Fitting a minibinder to the helices of FliJ

The surface that this binder covers on the bacterial flagellar protein FliJ is long and mostly helical, with nonpolar patches set among charged side chains. The 66-residue minibinder lays two helices along it. All structures and outcomes here come from computation, and none from experiment.

Target sequence: MSTEEFRLDALLKLRKKEANLQQGKMNACIRRLEEQHQEMDRTNQEYNAVVTLLREEDQIGATLSELMVHRRYLERMRDLAKQQGELSDALAADLEQVRGHVIEAIQRCRAVEKLKERFVERESERAERSEQRFVDAETSARFAAVIQAESA

Starting binder: MKLTEELKKIVKIIDSSVQRRMSQAKRAKNTPGYEKFAKVAGSEVPAAPEMLALILKLLRKIEKKE

Co-folded model of the target and the binder:
Amino acid sequence: MSTEEFRLDALLKLRKKEANLQQGKMNACIRRLEEQHQEMDRTNQEYNAVVTLLREEDQIGATLSELMVHRRYLERMRDLAKQQGELSDALAADLEQVRGHVIEAIQRCRAVEKLKERFVERESERAERSEQRFVDAETSARFAAVIQAESA
Amino acid sequence: MKLTEELKKIVKIIDSSVQRRMSQAKRAKNTPGYEKFAKVAGSEVPAAPEMLALILKLLRKIEKKE
């Protein structure tokens, strides 16, 4: 392996390591977004359960003070759901940004792969030219030896 | 499902949700860049004791009638 090919292989390894790092970051963003959606589902379940409780309170004859505690809790749950939605939007934006970094890292890998392909092709061409020169030199040496033998 | 069982289910849902949000807030504090997430997870916790107390009162009312 030539020194130049070794350097290209080392660079390719580095670029693949960078791409793997960005993919790991993207997977973490995806996991966080999925976890946030699960929390939003749980908030919705709790909200619906509390709404059901409010209907039962009317049938039992709850006091105004008790109804106000219940309604205050529902209001805070609506505020929580809104904040969870805003966080979900921020996480989705983070994911989109990291996805762009993954694409860039892959493109850098492809660029190095192309440089390596060109280098290997040029080395193959040089090797073919060297083989032809060797064959030509061997033919010339045999011809020269024949001429010398005739002079003797 | 009886009203008493439904109220017990609601208590479990609220308690589980609060515990999960507290745990999530704690984890987020230890992760750079997630400070807003920790704030959101903890923002509703102070109201949960009032709601749990109300549910317990209603449960006692129902048990007395039965």

Every change is in the binder. Each mutant is made from, and compared with, the template, meaning the best design so far.

How does Ile13Phe/Arg21Lys/Ala47Ser compare with the starting template?

Result: It is a poorer predicted binder, with no reliable placement. In the template, first-helix Ile13 rests against target Glu46, Arg21 forms a salt bridge with that glutamate, and second-helix Ala47 meets target Tyr73. Lysine keeps the charge, so added bulk at 13 or polarity at 47 may matter instead.

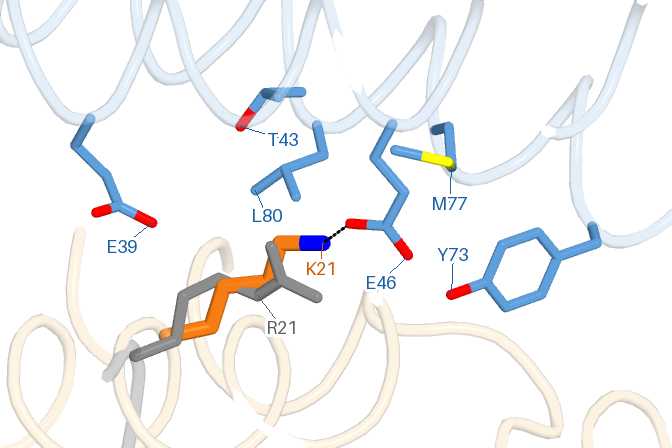
Arg21Lys near target Glu46 and Leu80, with the old side chain gray, the new one orange and target residues blue. Each close-up shows one of several predicted models, with close polar atoms joined by dashes; some don't hold up in repeat predictions, and the text doesn't count them.

What happens with Arg20Thr/Ala48Gly?

Result: The modelled interaction gets weaker and the pose is uncertain. Arg20 lay against target Glu39 and Arg42, while Ala48 grazed target Tyr73. Threonine removes a like-charge pairing, but both new residues suit a helix less well, which may outweigh that.

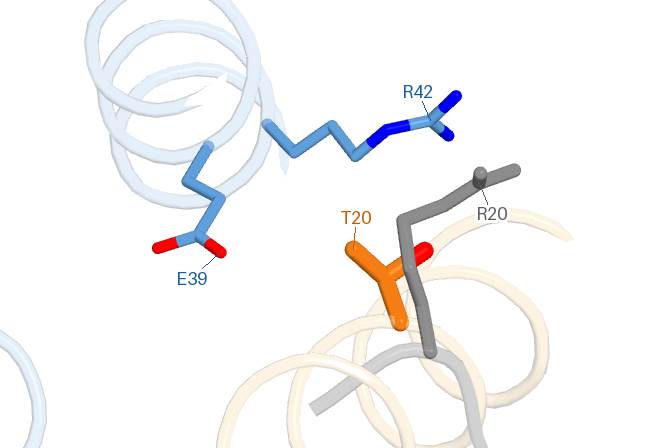
Arg20Thr beside target Glu39 and Arg42.

How does Arg20Ser/Arg21Ser fare?

Result: It scores above the template and replaces it. Ser20 hydrogen-bonds to target Glu39 and no longer puts a positive charge beside target Arg42. Ser21 gives up the bridge to target Glu46 and only brushes target Leu80. Relief of repulsion may contribute, though Arg27 now nears target Arg32 and neither serine is tested alone.

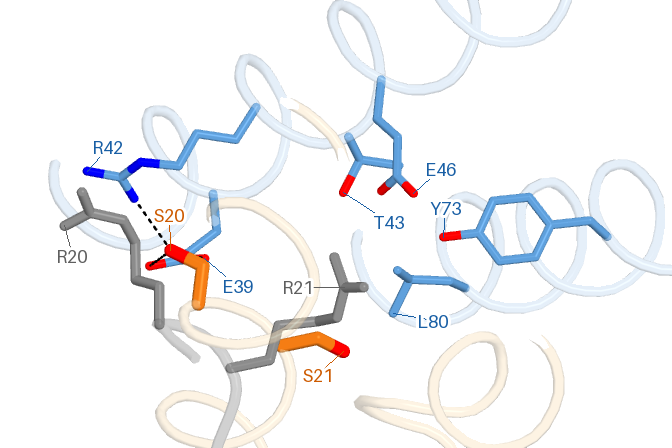
Arg20Ser/Arg21Ser with target Glu39, Arg42, Glu46 and Leu80.

What follows from Ser43Val/Ala48Val, in the second helix?

Result: This mutant ranks far lower and cannot be placed with confidence. Ser43 made a backbone hydrogen bond to target Arg76, and Ala48 lay at the edge of target Tyr73. Branched valines may crowd this close approach or strain the helix.

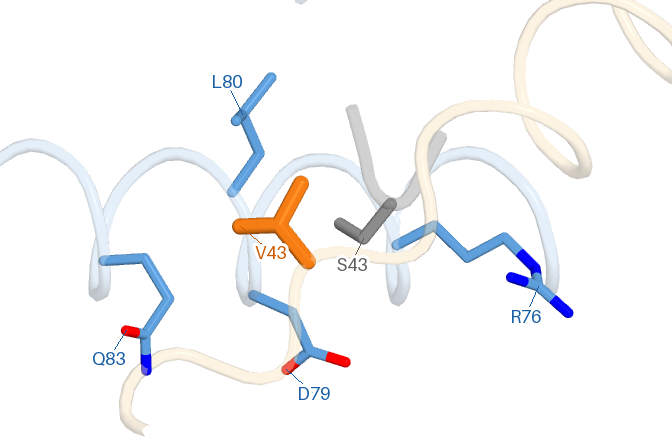
Ser43Val, laid onto the earlier pose, near target Arg76 and Leu80.

What about Leu3Ile/Leu7Phe, near the N-terminus?

Result: It is expected to be a much weaker binder, lacking a dependable pose. Leu3 lay against target Glu56 and Ile60, and Leu7 lightly met target Leu53. Both positions stay hydrophobic, so shape is the likelier problem.

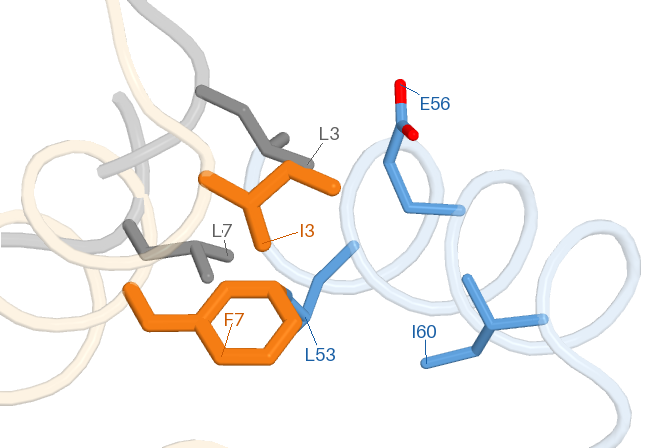
Leu3Ile/Leu7Phe near target Leu53, Glu56 and Ile60.

Where does Tyr34Phe/Pro46Phe/Leu58Arg rank?

Result: It ranks far lower, and its position is unresolved. The loop residue Tyr34 covered target Leu87, Ala90 and Leu91 and hydrogen-bonded to target Asp94, which phenylalanine cannot do. Phe46 adds bulk where proline skimmed target Arg76, and Arg58 brings charge where leucine met nonpolar target Ile60. Any of these could be responsible.

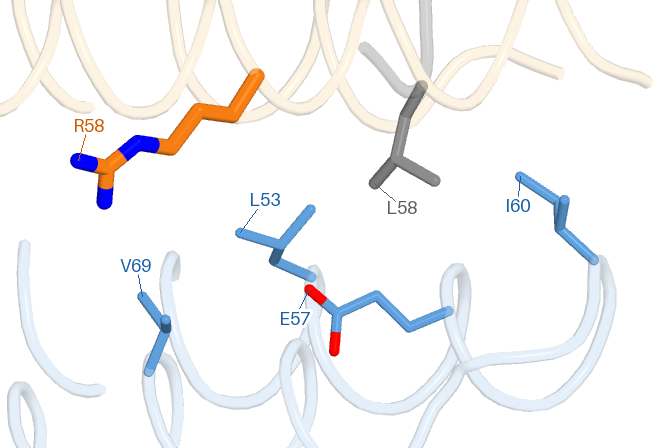
Leu58Arg, laid onto the earlier pose, near target Glu57 and Ile60.

What is the effect of Met51Gln/Leu58Phe, in the second helix?

Result: The modelled interaction gets much weaker, with no clear pose. Met51 nestled among target Val69, His70 and Tyr73, a largely nonpolar site that probably suits glutamine poorly. The effect of phenylalanine at 58, where leucine met target Ile60, cannot be separated out.

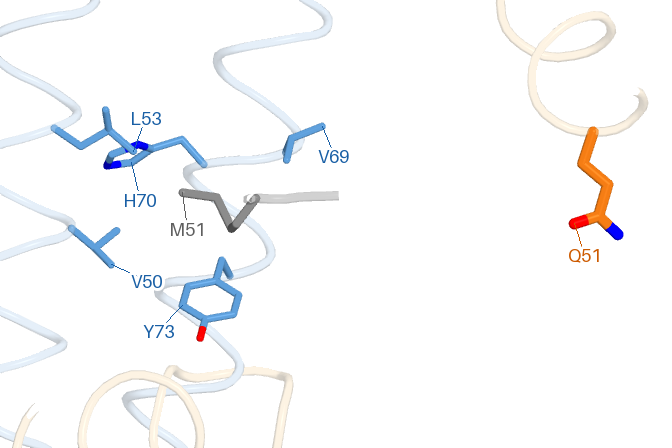
Met51Gln, laid onto the earlier pose, among target Val69, His70 and Tyr73.

How does Tyr34Ser/Leu56Glu compare?

Result: It scores below the template. The binder shifts, and Ser34 makes no lasting contact where tyrosine reached target Leu87, Ala90, Leu91 and Asp94. Phe37 also leaves target Glu86. Neither residue at 56 steadily touches the target, so the missing ring is the more direct explanation, though glutamate could disturb the fold.

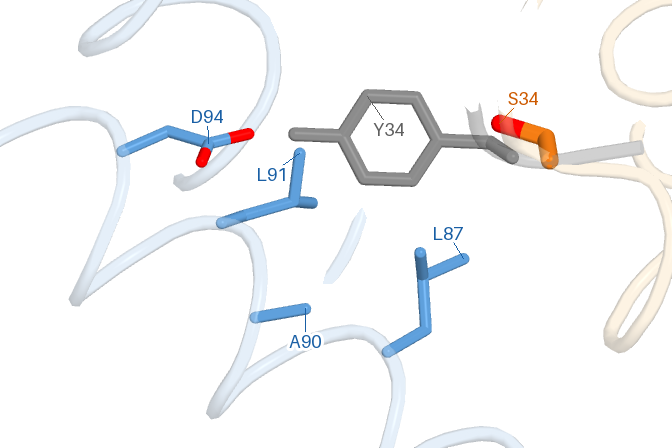
Tyr34Ser with target Leu87, Ala90, Leu91 and Asp94.

What does Ile13Val/Phe37His/Ser43Thr do?

Result: It is a far poorer predicted binder, without a trustworthy pose. Valine shortens a side chain that met target Glu46 and Ala49, and histidine alters the ring against target Glu86 and Leu87. Threonine, like valine earlier, branches position 43 beside target Arg76, a possible shared cause.

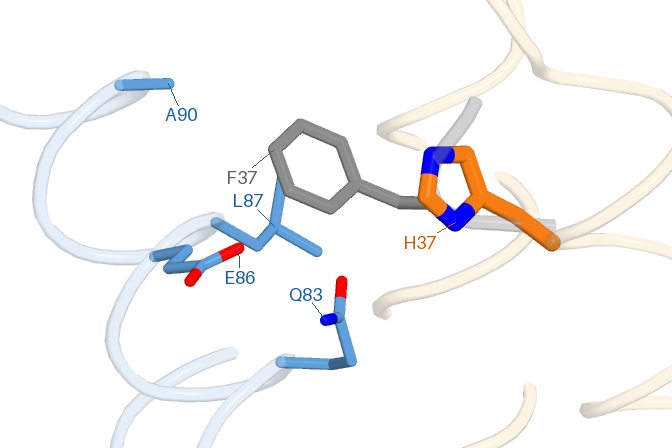
Phe37His, laid onto the earlier pose, beside target Glu86 and Leu87.

How does Lys57Arg/Leu58Pro fare, late in the second helix?

Result: It ranks much lower, and no placement is convincing. Arginine could in principle keep Lys57's salt bridge with target Glu66. Proline is the likelier culprit, since it disrupts helices and removes the leucine that met target Ile60.

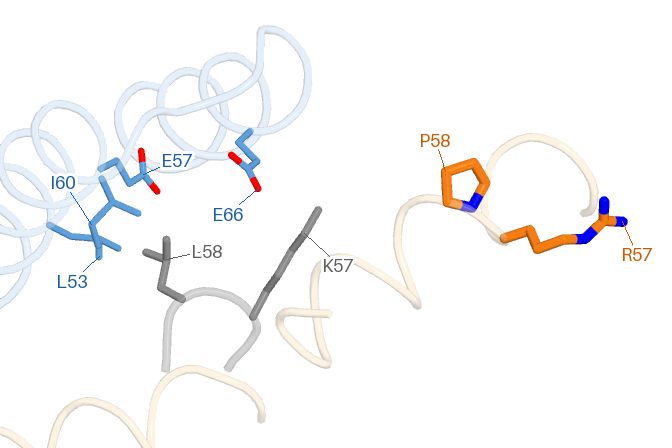
Lys57Arg/Leu58Pro, laid onto the earlier pose, near target Ile60 and Glu66.

What happens with Glu6Asn/Phe37Asn/Lys61Ser?

Result: The mutant scores far below the template, and its pose is in doubt. Asn6 removes a like charge near target Glu56, which might be expected to help. However, shorter side chains replace Phe37, against target Glu86 and Leu87, and Lys61, against target Ile60, possibly giving up too much contact.

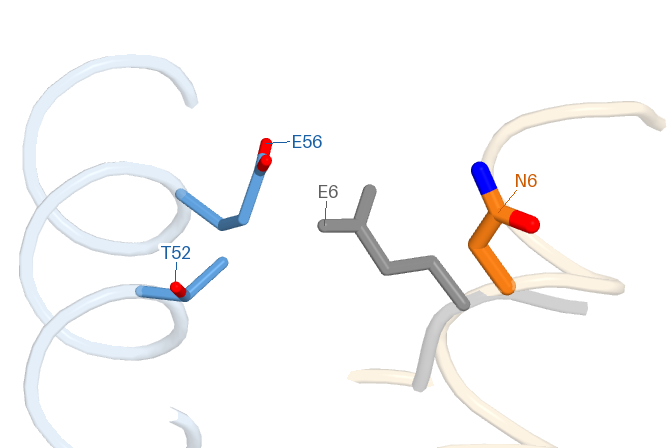
Glu6Asn, laid onto the earlier pose, near target Thr52 and Glu56.

Where does Glu44Ser/Leu58Trp rank?

Result: It ranks higher and becomes the template. Leu58 met only target Ile60, whereas Trp58 spreads across target Leu53, Ile60, Ala62 and Glu66, also hydrogen-bonding to that glutamate. Ser44 only skims target Tyr73 and Leu80 but removes a negative charge near target Glu46. Both changes plausibly help. Elsewhere, Glu6 gains a hydrogen bond to target Thr52, while Ile62 leaves target Ile60.

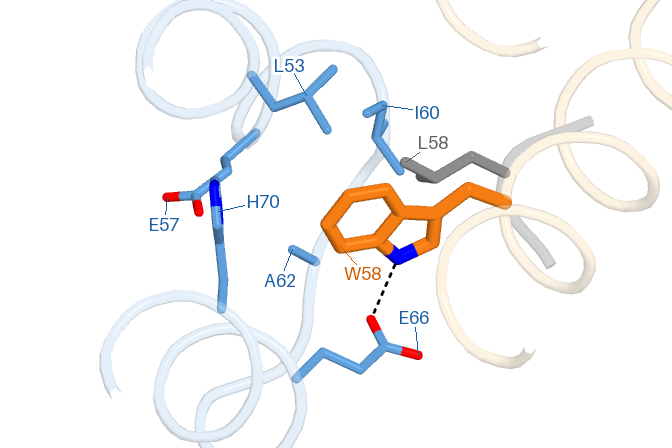
Leu58Trp among target Leu53, Ile60, Ala62 and Glu66.

What is the effect of Ile13Gln/Trp58Gln?

Result: The modelled interaction gets far weaker, and the binder has no definite position. Glutamine can form hydrogen bonds but lacks the broad ring that covered target Ile60, Ala62 and Glu66. Replacing the nonpolar Ile13 against target Glu46 may add to the loss.

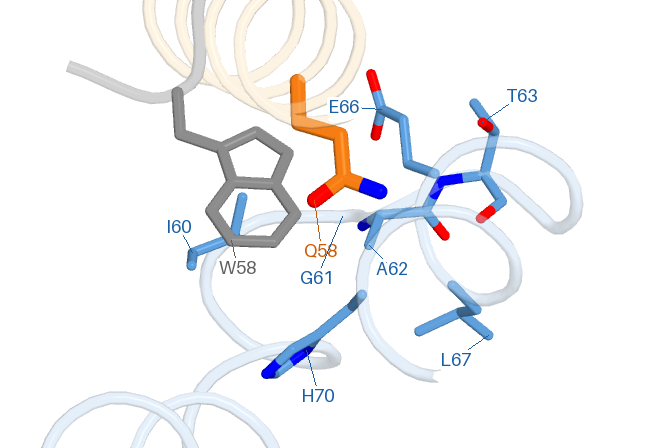
Trp58Gln, laid onto the earlier pose, near target Ile60, Ala62 and Glu66.

What about Leu7Ile/Glu50Ile?

Result: It is expected to be a much weaker binder, again with an unreliable pose. Second-helix Glu50 touched target Val69 and formed a salt bridge with target Arg72, which isoleucine cannot supply. Reshaping Leu7 against target Leu53 may also cost something.

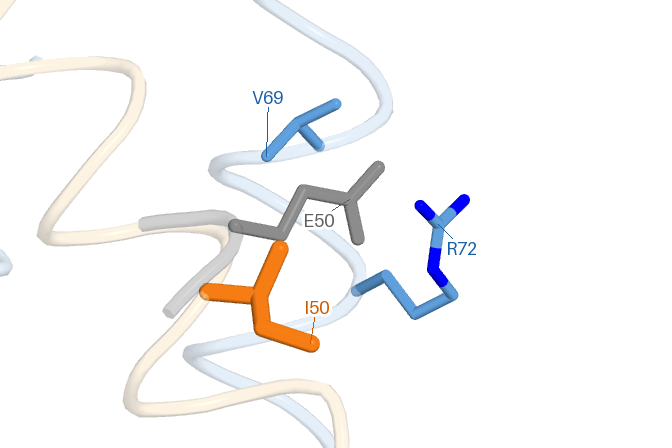
Glu50Ile, laid onto the earlier pose, beside target Val69 and Arg72.

How does Gln24Ile/Arg27Lys/Phe37Gln compare?

Result: It is a better predicted binder and takes over as the template. Each new residue keeps its predecessor's target partner: Ile24 lies against Glu39, Lys27 forms a salt bridge with Glu35, and Gln37 meets Leu87. Nearby, Tyr34 gains a hydrogen bond to target Glu35 and Lys36 reaches target Leu87, although Trp58 loses target Leu53. The gain may come from these indirect adjustments. Position 37 evidently can do without a ring.

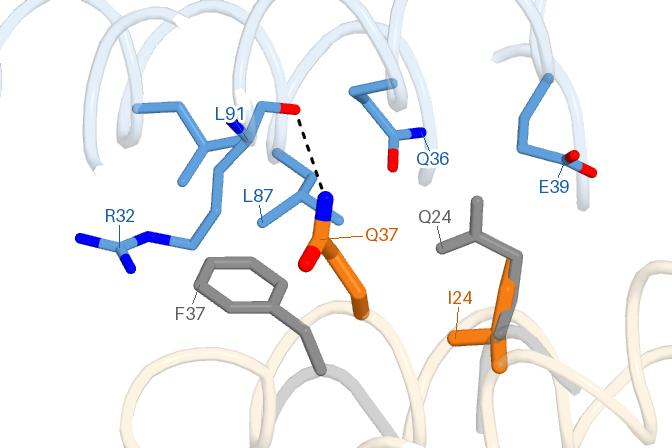
Gln24Ile/Phe37Gln near target Glu39 and Leu87, with the old binder laid onto the new pose.

What follows from Ile13Gln/Ser17Gly, in the first helix?

Result: It scores far below the template. Ile13 had touched target Glu46, and Ser17 had hydrogen-bonded to it. The binder now shifts: Gln13 hydrogen-bonds to target Arg76, and Gly17 grazes target Val69, His70 and Tyr73. Leu3, Glu6 and Leu7 lose contacts too, suggesting that the original pair helps hold this helix in register.

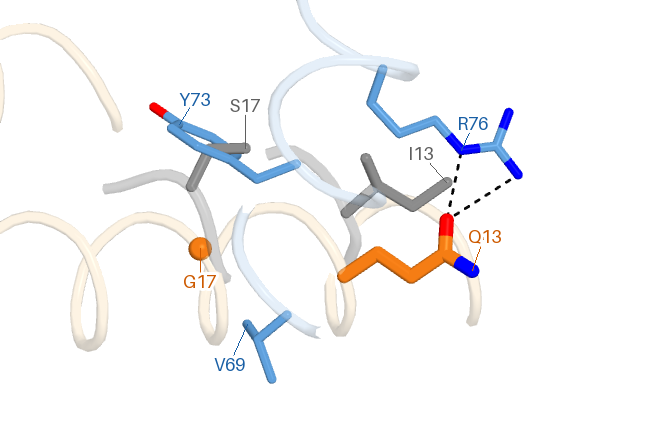
Ile13Gln/Ser17Gly near target Val69, Tyr73 and Arg76, with the old binder laid onto the new pose.

The best design overall carries Arg20Ser/Arg21Ser/Gln24Ile/Arg27Lys/Phe37Gln/Glu44Ser/Leu58Trp. It ranks far higher than the start, with a confidently predicted interface.

Final binder: MKLTEELKKIVKIIDSSVQSSMSIAKKAKNTPGYEKQAKVAGSSVPAAPEMLALILKWLRKIEKKE

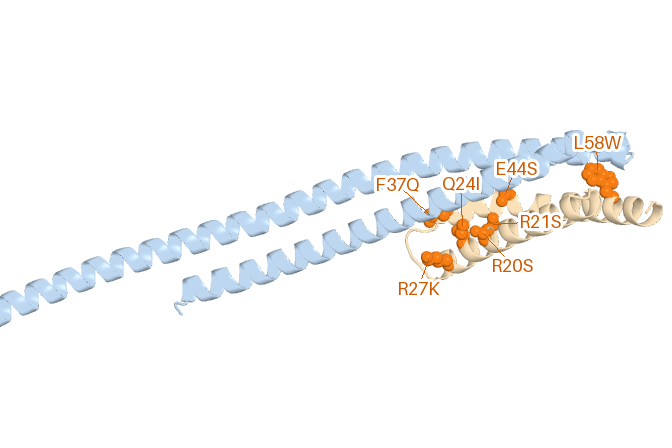
The final complex, with the target pale blue, the binder pale orange and side chains that differ from the start as orange spheres.

Because the changes came in groups, advice on any one position is an inference. On the binder's first helix, the predictions favor leucines at 3 and 7 and isoleucines at 10, 13 and 14, along the target stretch from Glu46 to Gln59. They favor serines at 17 and 20 for hydrogen bonds with target Glu46, Glu39 and Arg42. A positive charge at 27 and tyrosine at 34 engage target Glu35.

On the second helix, they favor small residues at 43, 44, 47 and 48, methionine at 51 against target His70 and Tyr73, and tryptophan at 58 across target Ile60, Ala62 and Glu66. Binder Glu50 and Lys57 supply the opposite charges for target Arg72 and Glu66. The predictions argue against like charges facing target Arg42 or Glu46, branched side chains at 43, glycine or proline substitutions within the helices, and polar replacements at 13 or 51.